# Designing an antibody Fv against a Caldilineaceae response regulator

The target is a response regulator transcription factor from Caldilineaceae, possibly a single domain of it: MSPDARSISVMIIAPAGIWRDALVSLVRAQPDLALRSVTDDLTAARSELAQAPVHALIADIGLGEGELAAFAGWLHANAPGVRCVVAVDAQSQQDGFRTMGVHATLLKGCLDEGLLRASVDLAH

The starting binder is an antibody Fv with a heavy chain (HC) and a light chain (LC): VH: EVQLLESGGGLVQPGGSLRLSCAASGFTFSKYAMSWVRQAPGKGLEWVSAISRSGGKTYYADSVKGRFTISRDNSKNTLYLQMNSLRAEDTAVYYCARDLQNDEIELALWGRGTLVTVSS VL: QSVLTQPPSVSAAPGQKVTISCSGSSSNIGTHFVSWYQQLPGTAPKLLIYDYDKRTSGIPDRFSGSKSGTSATLGITGLQTGDEADYYCGTSGSFNFPAVFGGGTKLTVL

Modelled complex:
Amino acid sequence: MSPDARSISVMIIAPAGIWRDALVSLVRAQPDLALRSVTDDLTAARSELAQAPVHALIADIGLGEGELAAFAGWLHANAPGVRCVVAVDAQSQQDGFRTMGVHATLLKGCLDEGLLRASVDLAH
Amino acid sequence: EVQLLESGGGLVQPGGSLRLSCAASGFTFSKYAMSWVRQAPGKGLEWVSAISRSGGKTYYADSVKGRFTISRDNSKNTLYLQMNSLRAEDTAVYYCARDLQNDEIELALWGRGTLVTVSS
Amino acid sequence: QSVLTQPPSVSAAPGQKVTISCSGSSSNIGTHFVSWYQQLPGTAPKLLIYDYDKRTSGIPDRFSGSKSGTSATLGITGLQTGDEADYYCGTSGSFNFPAVFGGGTKLTVL
């Protein structure tokens, strides 16, 4: 399969740090994923998504639960084709985000390629 | 040992054509996106064109769209730039460059460049 | 004209420190990685820094990169006469978003 024809474009929204670096490295290691952009700023993310949506984004819960809830609502209204994944610190946070139109959650302490790929996959 | 070597530059009249080649060695060519970057004499760098690993996706700067065609032959480890309808403003050293990250344009490996001069 | 703005020149004495700025916007530096390239006189560019602040293998740690908001900065400490070169910032791109270079900064070591 040609990676060009089937690449899933990915945006990462997370504070700079070791976890973001690890996620960047893991995305880059997947032949069917293409890292499009990386930011720590939800306003910058909205601006880019309004111009050119990605297939999937991964947003770190460290950006703020209320800010991410508002962001998920914005995505639903303005870029509904974008798959939204929230990276959470604990399993107890996962259910709250599912009811907010977030498509998947990713436990930050369990980052591996199988869970990453399942989270960003655009299953039909 | 890992290298990119450009060839095909030279002097050409306005309206003419040239085909640049870039021979890659010492690495698995088909795993990397490739770019052409040019530098006019005394000027800065300009990203001219890029091509994905398989050749299925391409990019062109607005200044060259419709005139230049990037291509690659992964069986020969060679990148090409066909330049048609050349103008004086196309005069530059043309560099072949390999992407660091496959699908992101961060240019880790550069050739020595080949000079293209477009003049009457 | 480049959308990434660099000072045209900077200078400092050997052993000193300089910084070279690269100013952009949220649509480039704010959401896309920045790389820094060194071009010694008469040579091809060389990648020094990628992903805002990661050094390429073999680059000494007196070269550093950073990002703040919509600006990126290259720092060079312990300046040597061999550091005299043109320095370019550039954003990462993709086939849907163009990569761009800054206009370049000439570093003179006096």
């Amino acid at each position: 399969m040609s990676p060009d024809a089937r690449s899933i474009s990915v945006m990462i929204i997370a504070p700079a740090g070791i976890w973001r670096d690890a996620l960047v490295s893991l995305v880059r290691a997947q032949p069917d994923l293409a890292l499009r952009s990386v930011t720590d700023d939800l306003t910058a993310a909205r601006s880019e998504l309004a111009q050119a949506p990605v297939h999937a984004l991964i947003a770190d819960i460290g950006l703020g639960e209320g800010e991410l809830a508002a962001f998920a609502g914005w995505l639903h209204a303005n870029a509904p084709g974008v798959r939204c994944v929230v990276a959470v610190d604990a399993q107890s946070q996962q259910d709250g985000f599912r009811t907010m139109g977030v498509h998947a959650t990713l436990l930050k302490g369990c980052l591996d390629e199988g869970l990453l790929r399942a989270s960003v996959d655009l299953a039909h | 040992e890992v290298q990119l070597l450009e060839s095909g530059g030279g002097l050409v009249q306005p309206g003419g054509s040239l085909r640049l080649s870039c021979a890659a060695s010492g690495f698995t060519f088909s795993k990397y996106a490739m770019s052409w970057v040019r530098q006019a004499p005394g000027k800065g760098l300009e990203w001219v064109s890029a091509i994905s690993r398989s050749g299925g996706k391409t990019y062109y700067a607005d200044s060259v769209k419709g005139r230049f065609t990037i291509s690659r032959d992964n069986s020969k480890n060679t990148l090409y730039l066909q330049m048609n309808s050349l103008r004086a403003e196309d005069t530059a050293v043309y560099y072949c460059a390999r992407d660091l990250q496959n699908d992101e344009i961060e240019l880790a490996l550069w050739g020595r460049g080949t000079l293209v001069t477009v003049s009457s | 004209q480049s959308v990434l703005t660099q000072p045209p020149s900077v200078s400092a004495a050997p052993g000193q420190k300089v910084t070279i700025s690269c100013s952009g916007s949220s649509s480039n530096i704010g959401t896309h990685f920045v790389s820094w390239y060194q071009q010694l006189p008469g040579t091809a560019p060389k990648l020094l820094i990628y992903d805002y602040d990661k050094r390429t293998s073999g680059i000494p740690d007196r070269f550093s990169g950073s990002k703040s908001g919509t600006s990126a900065t290259l720092g060079i400490t312990g300046l040597q006469t061999g550091d005299e070169a043109d320095y370019y910032c550039g954003t990462s791109g993709s086939f849907n978003f163009p990569a761009v270079f800054g206009g370049g900064t000439k570093l003179t070591v006096l």

Numbering runs sequentially along each chain rather than following an antibody scheme. The site spans target helix residues such as Val24, Arg28 and Glu48, a strand region around Leu35 and Val38, and loop residues including Asp4. All structures and effects here come from computation, with nothing measured in a laboratory. Each trial mutates the incumbent, the best design so far, and is compared with it.

## Trial 1: HC p.Ser52Asp and LC p.Gly30Tyr

HC Ser52, in CDR-H2, hydrogen-bonds to target Asp4. LC Gly30, in CDR-L1, bonds through its backbone to target Thr39. With Asp and Tyr in their places, predicted binding is far weaker, and the starting design stays.

No reliable binding arrangement emerges. An aspartate beside target Asp4 could repel it, but the tyrosine's share of the loss is unknown.

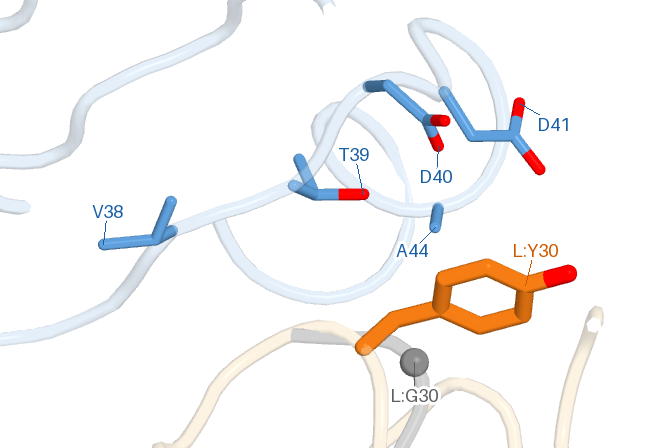
LC p.Gly30Tyr on the incumbent's pose near target Thr39, Asp41 and Ala44, with the old side chain gray, the new one orange and target residues blue. Dashes in these pictures mark polar contacts in a single prediction; the discussion ignores those that don't recur across predictions.

## Trial 2: HC p.Gly55Ala and LC p.Thr31Ser

HC Gly55, in CDR-H2, has no lasting target contact. LC Thr31 pairs its backbone with that of target Val38, rests against Thr39 and Ala44, and hydrogen-bonds to Glu48. The double mutation is predicted to be severely damaging and is dropped.

The model cannot place this variant with confidence. Serine lacks threonine's methyl group for packing, while alanine may strain a glycine turn. Either could be responsible.

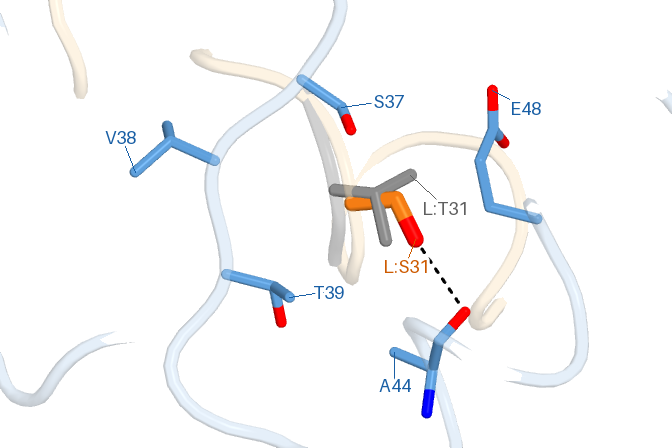
LC p.Thr31Ser with target Val38, Thr39, Ala44 and Glu48.

## Trial 3: LC p.Phe33Gln

The ring of LC Phe33, in CDR-L1, lies against target Val24, Arg28 and Val38. With glutamine there, predicted affinity is much lower, so phenylalanine stays.

The complex becomes too uncertain to read. Valines and the hydrocarbon stem of an arginine form a greasy surface, which a polar amide probably covers poorly.

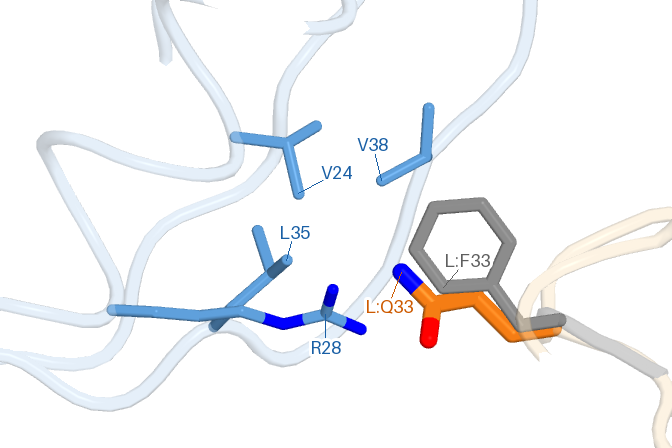
LC p.Phe33Gln on the incumbent's pose, with target Val24, Arg28, Leu35 and Val38.

## Trial 4: HC p.Ser52Arg and LC p.Asp51Tyr

This pair replaces HC Ser52, a hydrogen-bond partner of target Asp4, and LC Asp51, which forms a salt bridge from CDR-L2 to target Arg28. The variant is predicted to bind far worse and is set aside.

Its placement is unresolved. Arginine complements Asp4 in charge but may be too long, and tyrosine cannot keep the salt bridge. The two effects cannot be separated.

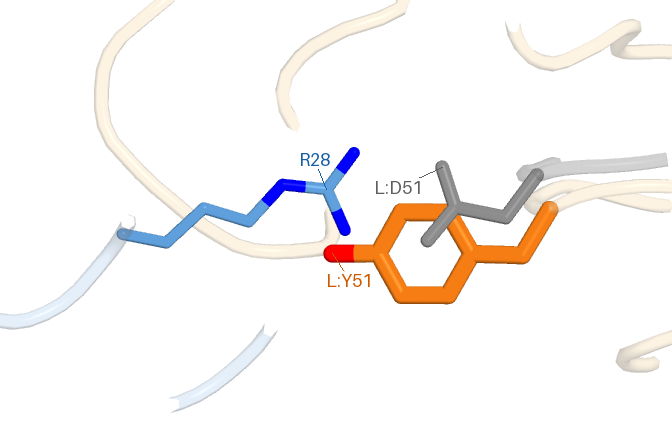
LC p.Asp51Tyr on the incumbent's pose, beside target Arg28.

## Trial 5: HC p.Gly56Gln and LC p.Phe33Asn

HC Gly56, in CDR-H2, only grazes target Asp4, while LC Phe33 covers target Val24, Arg28 and Val38. The predicted effect is strongly negative, and the incumbent holds.

No dependable complex is modelled. Asparagine plausibly fails as glutamine does at LC 33, though the HC mutation may contribute too.

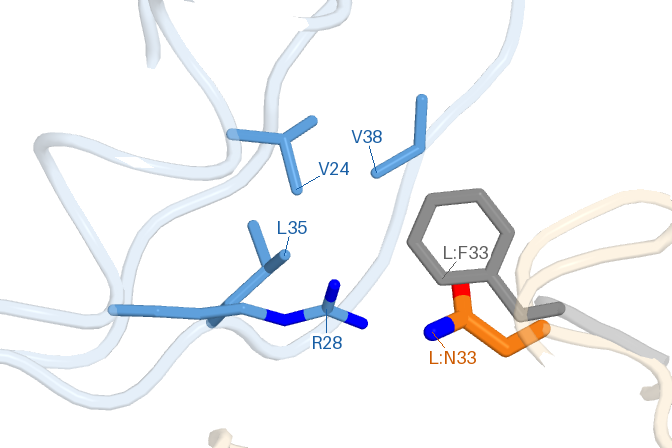
LC p.Phe33Asn on the incumbent's pose, with target Val24, Arg28, Leu35 and Val38.

## Trial 6: LC p.Phe97Ile

LC Phe97, in CDR-L3, leans on target Arg36, Glu48 and Ala52. Isoleucine is predicted to be tolerated, but brings no gain and is not carried forward.

Ile97 makes no persistent target contact, and HC Glu104 stops packing against target Leu35. The ring's contacts therefore seem dispensable.

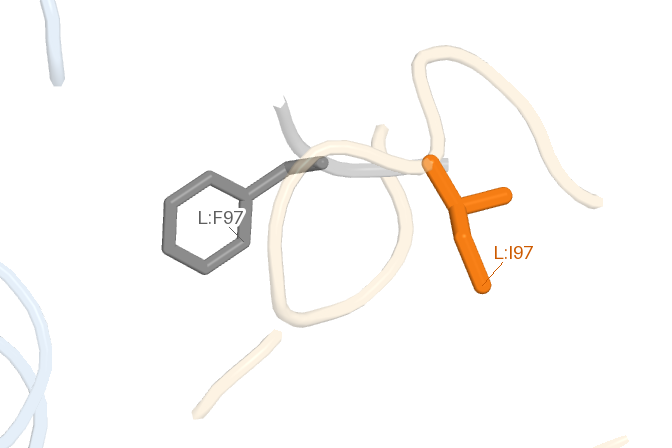
LC p.Phe97Ile, with the old binder overlaid on the new pose and no target residue near enough to draw.

## Trial 7: LC p.Phe33Gly

Glycine removes the entire side chain that LC Phe33 sets against target Val24, Arg28 and Val38. Predicted binding is much weaker, and the mutation is discarded.

The model finds no convincing fit. Since glycine adds no polar side chain, the likely problem shared with Gln and Asn is loss of the large nonpolar ring.

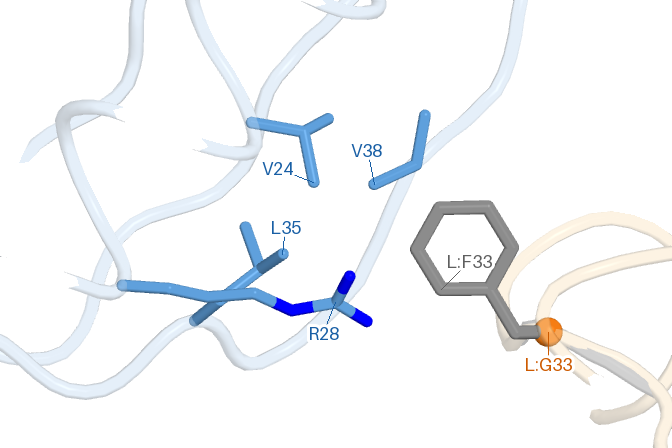
LC p.Phe33Gly on the incumbent's pose, with target Val24, Arg28, Leu35 and Val38.

## Trial 8: LC p.Asp51Trp

LC Asp51, salt-bridged to target Arg28, now changes alone. Tryptophan is predicted to be highly damaging, so aspartate remains.

The binding geometry is again uncertain. Aromatic rings can stack on arginine, but this position appears to need the negative charge, the small size or both, consistent with trial 4.

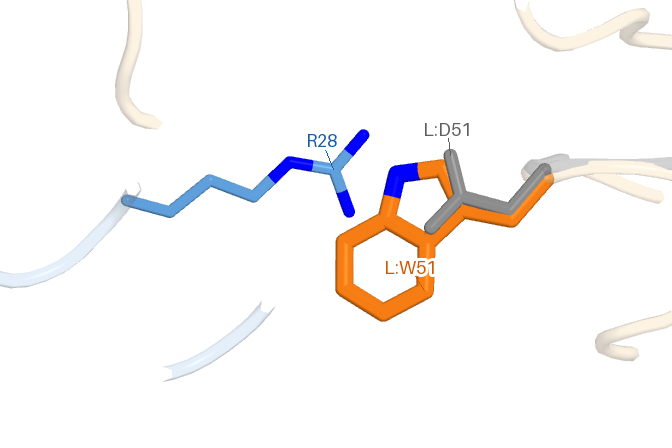
LC p.Asp51Trp on the incumbent's pose, beside target Arg28.

## Trial 9: LC p.Phe97Tyr

Tyrosine adds a hydroxyl to the LC Phe97 ring, which touches target Arg36, Glu48 and Ala52. Predicted affinity is lower, and the incumbent is unchanged.

There is no trustworthy structure to inspect. Because isoleucine is tolerated, the cost may come from accommodating the hydroxyl rather than from losing ring contacts.

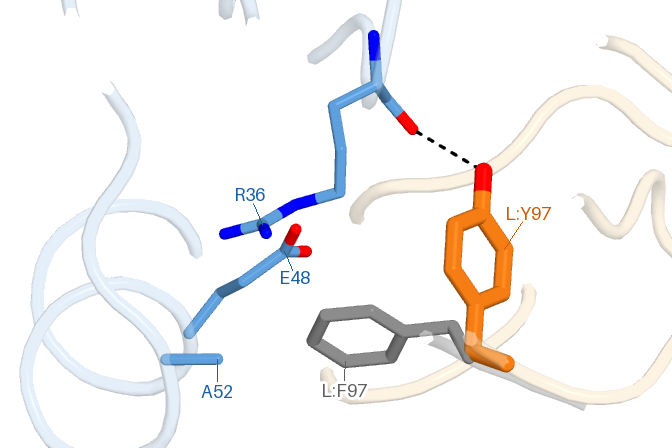
LC p.Phe97Tyr with target Arg36, Glu48 and Ala52.

## Trial 10: HC p.Glu104Ser and LC p.Tyr52Leu

HC Glu104, in CDR-H3, forms a salt bridge with target Arg28 and lies against Leu35. LC Tyr52, in CDR-L2, just brushes target Val38. Together the mutations are predicted to bind far worse, and neither is kept.

The variant has no well-defined docking. Losing the salt bridge is a plausible cause, but the tyrosine might also support neighboring loops.

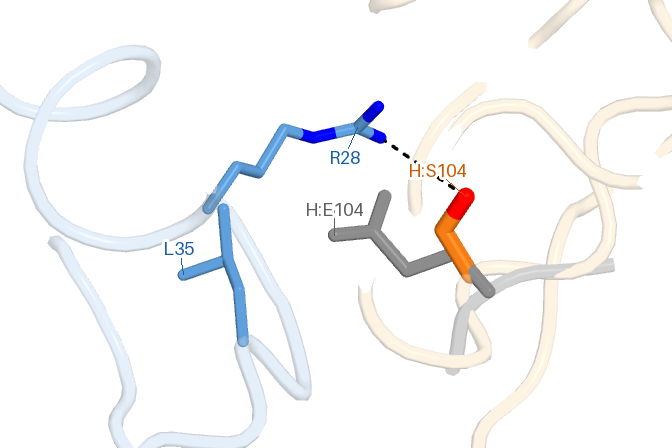
HC p.Glu104Ser with target Arg28 and Leu35.

## Trial 11: HC p.Lys31Ser

HC Lys31, in CDR-H1, makes no consistent contact with the target. Serine is predicted to be advantageous, and this variant becomes the incumbent.

Ser31 makes no steady contact either. Elsewhere, HC Gln101 gains a hydrogen bond to target Arg28, LC Thr31 settles against target Glu48, and LC His32 against target Arg36. The effect seems indirect, and the contacts do not reveal its cause.

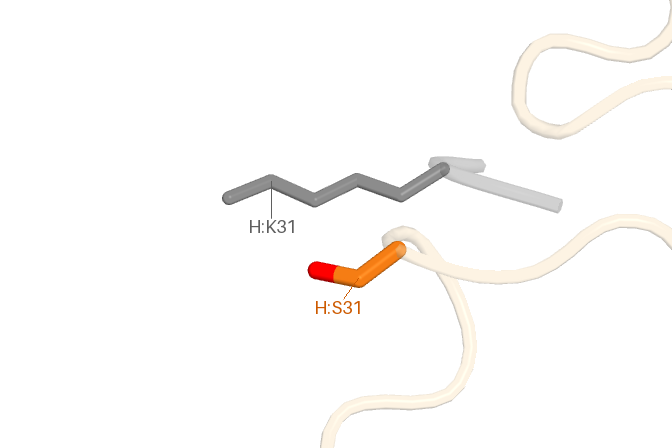
HC p.Lys31Ser, with no target residue near enough to draw.

## Trial 12: HC p.Gln101Tyr and HC p.Glu106Ile

Both CDR-H3 residues engage target Arg28: Gln101 by a hydrogen bond and packing, Glu106 by a salt bridge. Predicted binding is stronger, and both mutations join HC Ser31 in the incumbent.

Tyr101 lies against Arg28 without the hydrogen bond, and Ile106 hardly reaches it. HC Ser54 gains a hydrogen bond to target Ser2, while LC Thr31 loses its packing against target Glu48. An aromatic face may suit the arginine, and with HC Glu104 and LC Asp51 present, another acid may be redundant. Neither mutation can be credited alone.

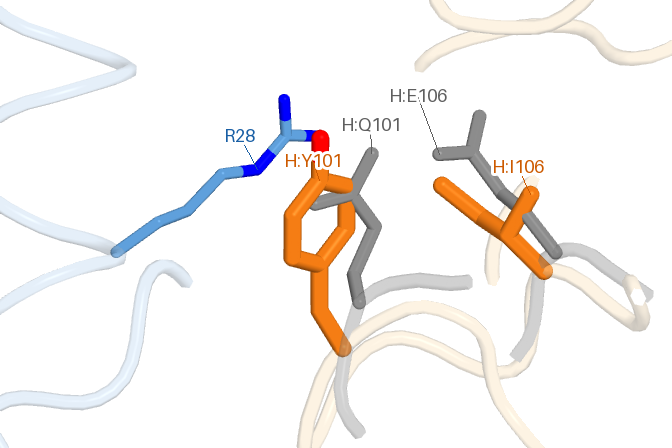
HC p.Gln101Tyr and HC p.Glu106Ile around target Arg28.

## Trial 13: LC p.Gly30Arg

LC Gly30 offers only its backbone hydrogen bond to target Thr39. The predicted effect of arginine is positive, and it enters the incumbent.

Arg30 keeps that bond, adds a salt bridge to target Asp41 and rests on Ala44. Its long, charged side chain probably helps by reaching an acid that glycine cannot. Meanwhile, HC Arg53 meets target Pro31, and HC Asn102 hydrogen-bonds to the backbone of target Gln30 and Leu33. The HC Ser54 bond to target Ser2 disappears, as does a salt bridge from LC Lys54 to target Asp21.

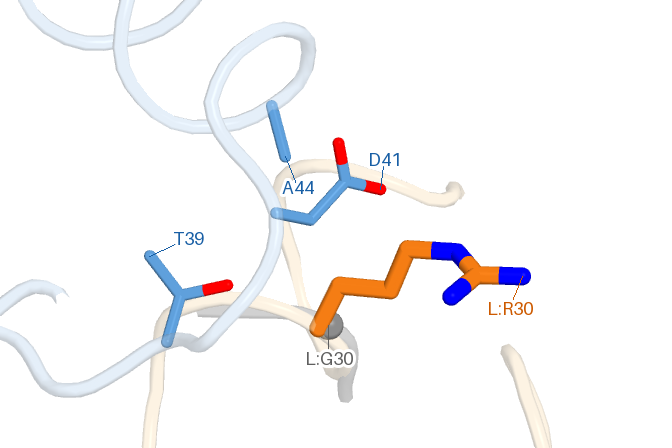
LC p.Gly30Arg with target Thr39, Asp41 and Ala44.

## Trial 14: HC p.Ala108Asp

HC Ala108, in CDR-H3, has no stable target contact. With aspartate, predicted affinity is about the same, and the incumbent stands.

Asp108 also makes no steady contact, which may explain the tolerance. LC Lys54 regains its salt bridge to target Asp21, while packing is lost between HC Asn102 and target Ala34 and between LC Asn96 and target Ala52.

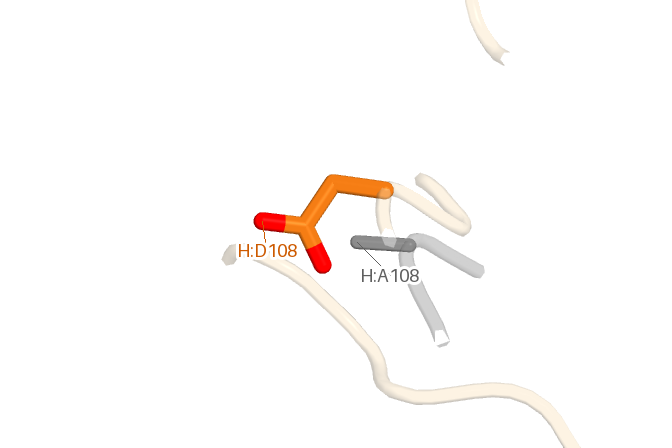
HC p.Ala108Asp, with no target residue near enough to draw.

## The resulting design

The best design comes from trial 13 and carries HC p.Lys31Ser, HC p.Gln101Tyr, HC p.Glu106Ile and LC p.Gly30Arg. It has a confidently modelled interface and is predicted to bind far better than the start.

Its sequence is: VH: EVQLLESGGGLVQPGGSLRLSCAASGFTFSSYAMSWVRQAPGKGLEWVSAISRSGGKTYYADSVKGRFTISRDNSKNTLYLQMNSLRAEDTAVYYCARDLYNDEIILALWGRGTLVTVSS VL: QSVLTQPPSVSAAPGQKVTISCSGSSSNIRTHFVSWYQQLPGTAPKLLIYDYDKRTSGIPDRFSGSKSGTSATLGITGLQTGDEADYYCGTSGSFNFPAVFGGGTKLTVL

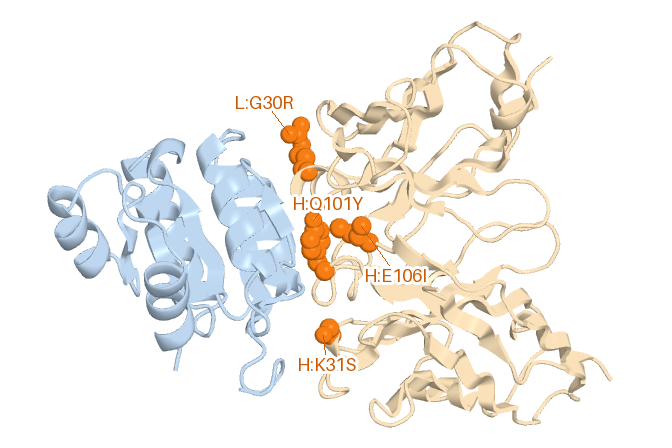
The final complex, with the target pale blue, the binder pale orange and side chains that differ from the start as orange spheres.

## What this target wants from a binder

The predictions favor a large nonpolar ring at LC 33, over target Val24 and Val38, and a small acid at LC 51, facing target Arg28. Around that arginine, they also favor Tyr101 and Ile106 together on the HC, with Glu104 retained. Arginine at LC 30 is preferred for reaching target Asp41, and serine is preferred to lysine at HC 31.

LC Thr31, along the target strand at Val38, and HC Ser52, at target Asp4, look worth keeping, although they and HC Glu104 are only tested in paired mutations. LC 97 accepts Phe or Ile, and HC 108 accepts Ala or Asp. The predictions argue against polar amides or glycine at LC 33, bulky aromatics at LC 51 and tyrosine at LC 97.